# Fitting a minibinder to a cupin surface

How does a small helical protein grip strands and loops where nonpolar side chains lie among glycines and charged groups? It must cover greasy surface without stranding polar atoms away from water. That is the problem a Cupin type-2 domain-containing protein poses for this 68-residue minibinder.

Target: MFVYNNDIQLEDLGDGISRKVLAHNDNMMAVEVHFEKGAIGAMHNHPHEQLTYVLSGAFEFTIGDEIKIVKAGDTMYKEPSIEHGCVCLEAGVLLDNFTPMRKDFI

Starting binder: QTLVEAFKSMSAEEKRIFLRALAEAGVFSERAVRGLEKQPQFFTEATLESLSPEEQERTARRFARLKQ

Here is the predicted structure of the unmutated complex.
Amino acid sequence: MFVYNNDIQLEDLGDGISRKVLAHNDNMMAVEVHFEKGAIGAMHNHPHEQLTYVLSGAFEFTIGDEIKIVKAGDTMYKEPSIEHGCVCLEAGVLLDNFTPMRKDFI
Amino acid sequence: QTLVEAFKSMSAEEKRIFLRALAEAGVFSERAVRGLEKQPQFFTEATLESLSPEEQERTARRFARLKQ
Repeated sequence: MFVYNNDIQLEDLGDGISRKVLAHNDNMMAVEVHFEKGAIGAMHNHPHEQLTYVLSGAFEFTIGDEIKIVKAGDTMYKEPSIEHGCVCLEAGVLLDNFTPMRKDFI
Repeated sequence: QTLVEAFKSMSAEEKRIFLRALAEAGVFSERAVRGLEKQPQFFTEATLESLSPEEQERTARRFARLKQ
């Protein structure tokens, strides 16, 4: 399966955030999330494991009780159902990888 | 001292005015500021440290005006 980024339109999620659902099957899904400076990823949880690669920009992430700054090239693992959220410090893009897939995104 | 140090002493009301100043100075979009107003725990010292000196100065001028 080949999924070409330029063939996918950004979906506006509001509050300075937009998303592209990339390649996926039932077991895993890749998603780009684009943030304006100052935009937040609201505190939430989900049962999916999540591995995030910072493609660009800088973010202050809260994962459980930890608060850390991450930049391009850094990665984060989010356990099933762990509370997490962030603020965008420099406009950028996250590559979120979920297992199993986020059915709610399609 | 720095804008970050001034921020530490701000009341909740002053912080809300500061967020408005960020939007009026064009540092954050109105959309981003609305999100921060809903979840102010994400408006931290790191957020302020991300601003250039020019952005800090523009914001500080707007903040002073809005408090009057």

All structures and binding effects here come from computation, not measurement. Every swap is made in the binder, and each variant is compared with the incumbent, the best design so far.

## 1. F7A, Q39K, T47L

Does this variant retain less affinity than the starting design?

Prediction: No, it holds more, and becomes the incumbent.

In helix 4, Thr47 only grazes target Val87 and Leu89, whereas Leu47 rests against both. Loop residue 39 keeps touching target Ile40 and Ala42 but loses its hydrogen bond to the Met43 backbone. Position 7 makes no lasting contact. Elsewhere, binder Ser50 gains a hydrogen bond to target Lys37, and binder Lys38 loses its salt bridge to target Asp15. Better nonpolar packing may explain the gain, though no swap is isolated.

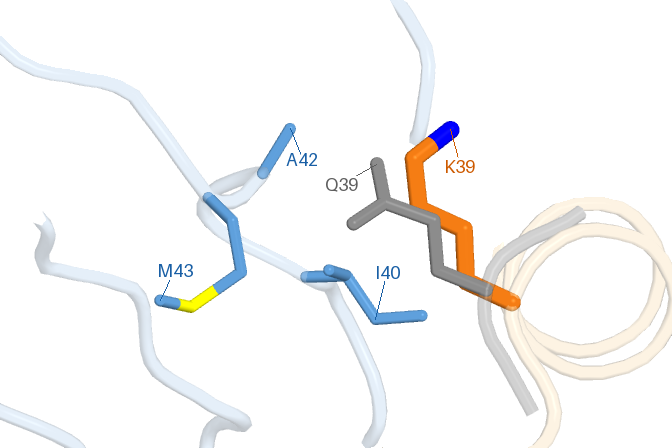
Q39K beside target Ile40, Ala42 and Met43, with the old side chain gray, the new one orange and target residues blue. In every panel, a dashed line is a polar contact in that particular model; the text follows the consensus of the predictions, so the two can differ.

## 2. F42T

Would F42T be preferred over the incumbent for engaging the target?

Prediction: No, the incumbent binds far better.

From a binder loop, Phe42 spans target Ile40, Met43, Gly85, Cys86 and Val87. Small, polar threonine probably cannot cover this patch, and the variant has no reliable placement.

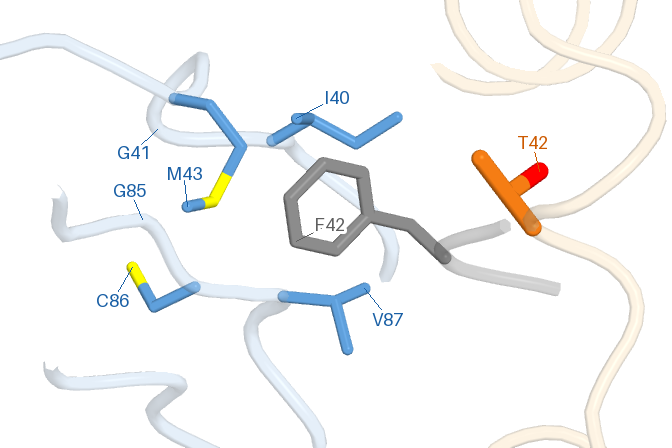
F42T overlaid on the earlier pose, near target Ile40, Met43 and Val87.

## 3. L47T, R61E

What happens to binding with L47T and R61E?

Prediction: It falls sharply.

No convincing complex forms. Binder Arg61, in helix 5, has no regular target partner, so losing leucine's packing against target Val87 and Leu89 is the visible suspect. Yet the starting design docks with Thr47, so the charge reversal may contribute.

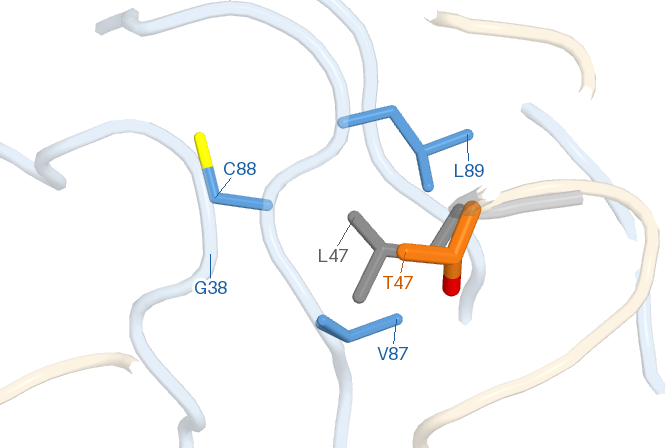
L47T beside target Val87 and Leu89.

## 4. T44W

Does T44W leave less affinity than the incumbent has?

Prediction: Yes, much less.

The binder's loop residue Thr44 nestles against target Glu60 and hydrogen-bonds to it. Tryptophan replaces the hydroxyl with a bulky ring system that probably fits poorly, leaving the docking uncertain.

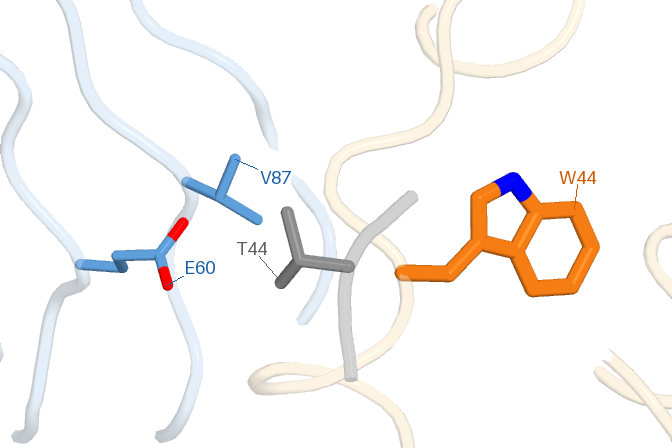
T44W beside target Glu60 and Val87.

## 5. L36Y, F42K

Would L36Y with F42K engage the target better?

Prediction: No, the incumbent is far stronger.

Leu36, in helix 3, and binder Phe42 both lean on target Ile40. Tyrosine adds bulk, while lysine brings charge to a nonpolar patch. Either could explain why this variant finds no clear seat.

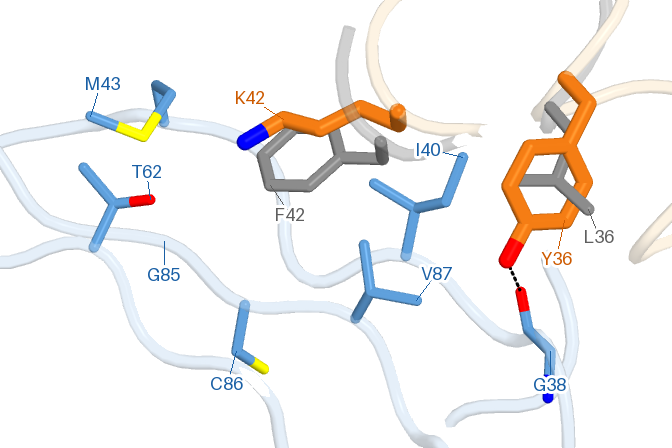
F42K and L36Y near target Gly38, Ile40, Met43 and Val87.

## 6. S50N, L51K

How does binding respond to S50N and L51K?

Prediction: It decreases greatly.

Ser50, in helix 4, hydrogen-bonds to target Lys37 and the backbone of Leu89, while binder Leu51 merely brushes Lys37. Asparagine may be too long for those bonds, and the new lysine may repel the target's. The variant cannot be placed reliably.

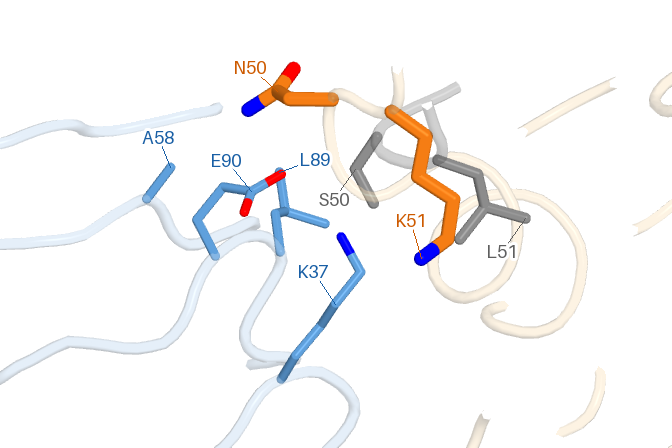
S50N and L51K overlaid on the earlier pose, near target Lys37 and Leu89.

## 7. Q41F, S50A

Does the Q41F, S50A variant retain less affinity?

Prediction: Yes, far less.

Binder Gln41 is a loop residue without a lasting contact. Alanine at 50 removes the hydroxyl available to target Lys37 and Leu89. That could account for the unsettled docking, although Q41F cannot be cleared.

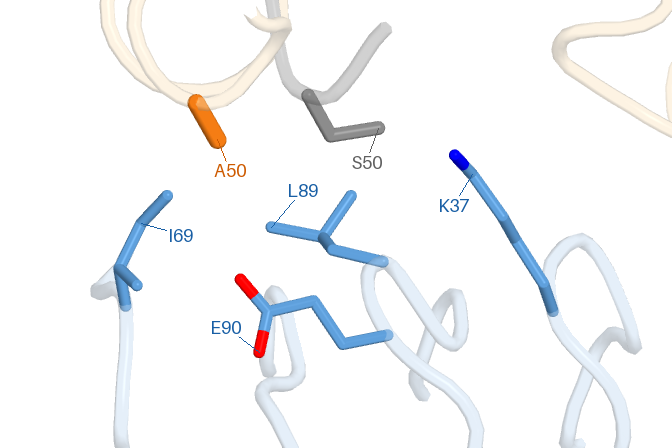
S50A beside target Lys37 and Leu89.

## 8. F43L

Would F43L be preferred over the incumbent?

Prediction: Yes, it binds better, and the swap is kept.

Neither side chain at this loop position steadily touches the target. However, binder Lys38 regains its salt bridge to target Asp15, and binder Leu47 now reaches target Gly38. The smaller residue may let its neighbours settle differently.

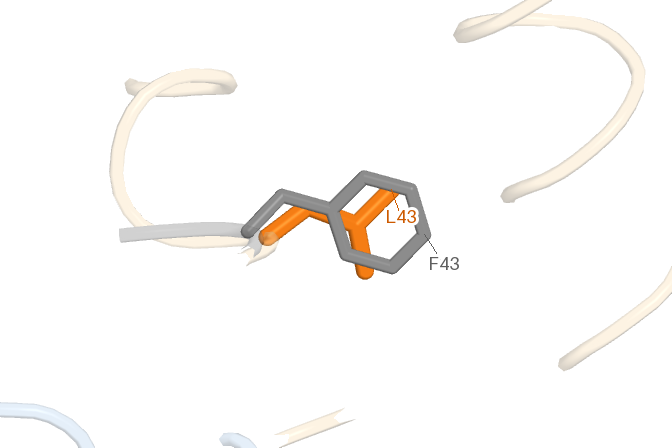
F43L, with no target residue close enough to draw.

## 9. A6M, R62I

What happens to binding with A6M and R62I?

Prediction: It increases, and both swaps carry forward.

These positions, in helices 1 and 5, have no persistent target contact before or after. The contacts do not explain the gain.

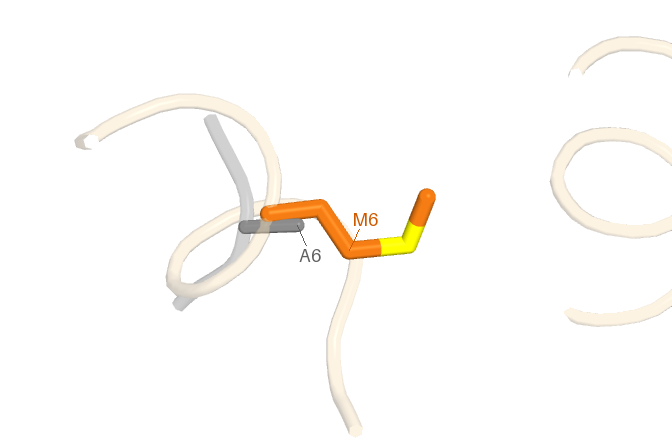
A6M, with no target residue near enough to show.

## 10. L36Q

Does L36Q retain less affinity than the incumbent?

Prediction: Yes, much less.

Binder Gln36 still touches target Ile40 and adds a hydrogen bond to the Gly38 backbone. Meanwhile, binder Phe42 loses its packing against target Ile40, Met43 and Cys86. The new bond apparently cannot repay that disturbance.

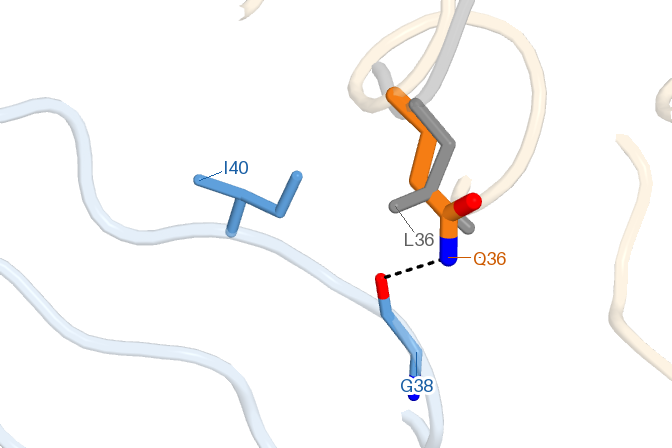
L36Q beside target Gly38 and Ile40.

## 11. V27D, L47A, S50D

Would these swaps be preferred for engaging the target?

Prediction: No, the incumbent binds far better.

Binder Val27 skims target Lys37 from a loop, and binder Ser50 hydrogen-bonds to that lysine. Aspartates might attract it, but they are costly to strip of water. Alanine also shortens the side chain covering target Gly38, Val87 and Leu89. No dependable pose emerges, and the causes remain entangled.

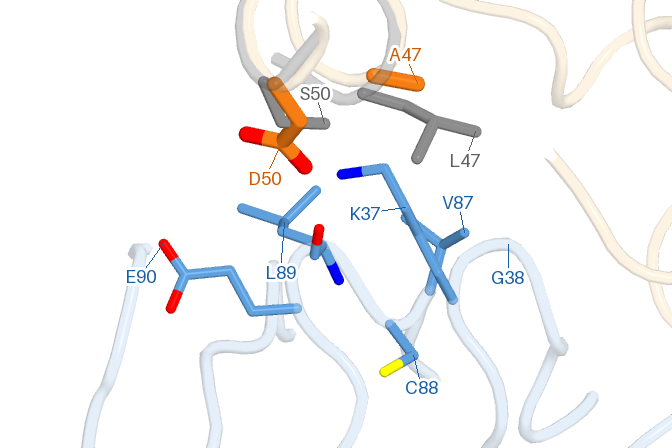
S50D and L47A overlaid on the earlier pose, near target Lys37, Val87 and Leu89.

## 12. S29R, R31S, F42I

What do S29R, R31S and F42I do to binding?

Prediction: It drops steeply.

In the incumbent, Ser29 hydrogen-bonds to target Glu36, and Arg31 of helix 3 forms a salt bridge with it. The swaps alter both partners and remove the binder's flat ring at 42. Any of these changes could underlie the doubtful placement.

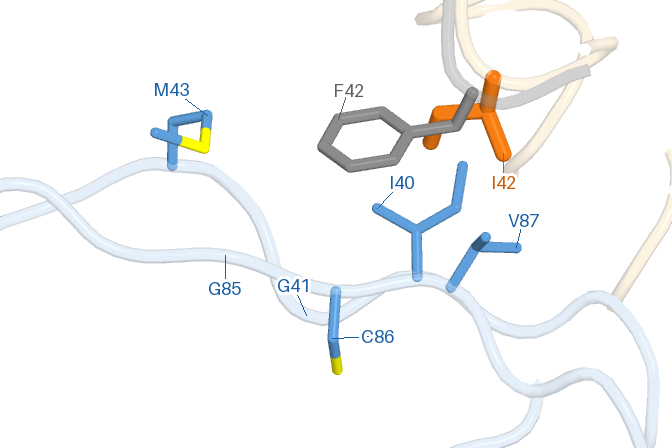
F42I overlaid on the earlier pose, near target Ile40, Met43 and Val87.

## 13. A7K, K39N, R61E

Does this variant retain less affinity?

Prediction: No, about the same, and the incumbent stays.

Binder Asn39 only grazes target Ile40 and Ala42, where lysine lay snugly, while binder Phe42 picks up target Gly85. Positions 7 and 61 remain without steady partners. Tolerance of R61E here suggests, without proving, that L47T drives the loss in variant 3.

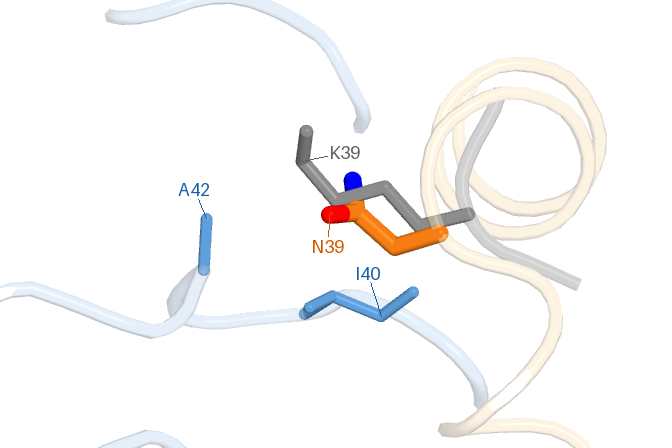
K39N beside target Ile40 and Ala42.

## 14. G35I

Would G35I be preferred over the incumbent?

Prediction: No, the incumbent binds much better.

Gly35, in helix 3, lies just within reach of target Asp15 and Ile40. With isoleucine the docking becomes unreliable, probably because a branched side chain blocks the helix's close approach.

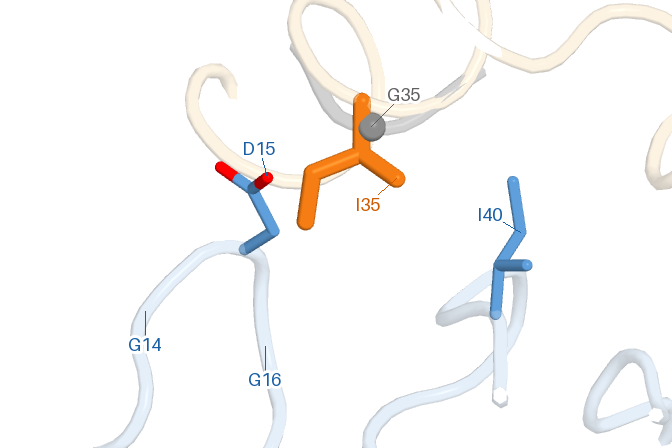
G35I overlaid on the earlier pose, near target Asp15 and Ile40.

## 15. G35I, Q41G, Q56L

What happens when Q41G and Q56L accompany G35I?

Prediction: Binding again falls far below the incumbent's.

Neither binder glutamine, in the loop or helix 5, holds the target steadily. Replacing them restores no clear pose, consistent with continued crowding at position 35.

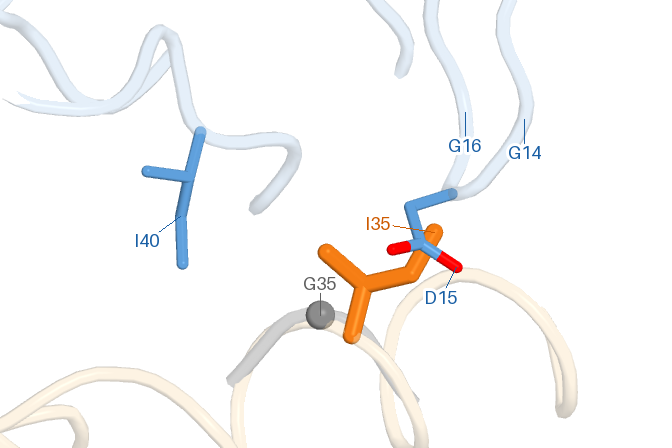
This variant's G35I overlaid on the earlier pose, near target Asp15, Gly16 and Ile40.

## 16. K39Y, F42Y, L47I

Do these swaps leave less affinity than the incumbent has?

Prediction: Yes, far less.

Binder Tyr39 keeps contact with target Ile40 and Ala42. Binder Tyr42 trades packing against target Met43 for a hydrogen bond to its backbone, and binder Ile47 retains target Leu89 but loses Gly38 and Val87. Lost packing plausibly outweighs the polar gains, which include a salt bridge from binder Arg34 to target Asp15.

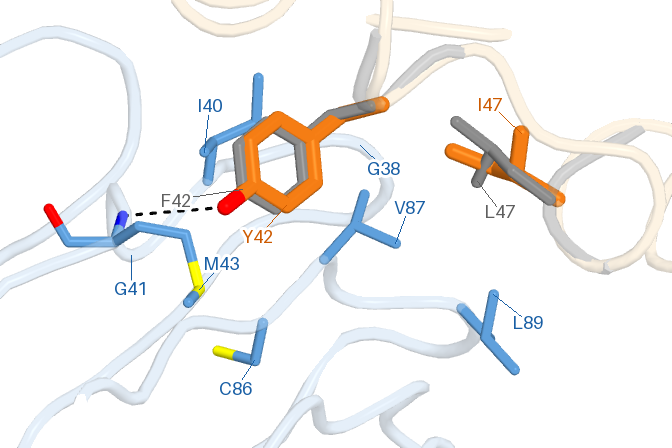
F42Y and L47I near target Ile40, Met43, Val87 and Leu89.

## What this target wants

The best design carries A6M, F7A, Q39K, F43L, T47L and R62I, and is predicted to bind far better than the start.

Final binder: QTLVEMAKSMSAEEKRIFLRALAEAGVFSERAVRGLEKKPQFLTEALLESLSPEEQERTARIFARLKQ

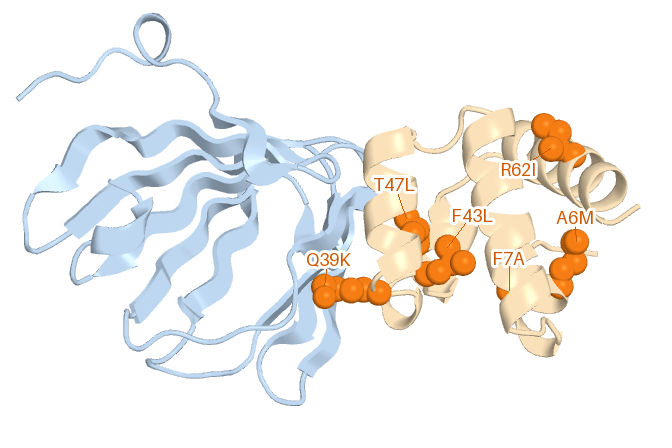
The final complex, with the target pale blue, the binder pale orange and side chains changed from the start as orange spheres.

The predictions favor a nonpolar centre on the binder: phenylalanine at 42 over target Ile40, Met43, Cys86 and Val87, leucine at 47 over target Gly38, Val87 and Leu89, and leucine at 36 against target Ile40. Glycine at 35 appears to leave needed room, and leucine at 43 seems to help indirectly.

Around that centre, the favored design keeps small hydroxyl side chains, with binder Thr44, Ser50 and Ser29 meeting target Glu60, Lys37 and Glu36 respectively. Binder Arg31 and Lys38 pair with target Glu36 and Asp15.

The predictions discourage bulk at binder positions 35 and 44, replacing Phe42, and trading nonpolar packing for a hydrogen bond. Variants that replace binder Leu47 or Ser50 also fare badly, though always alongside other swaps.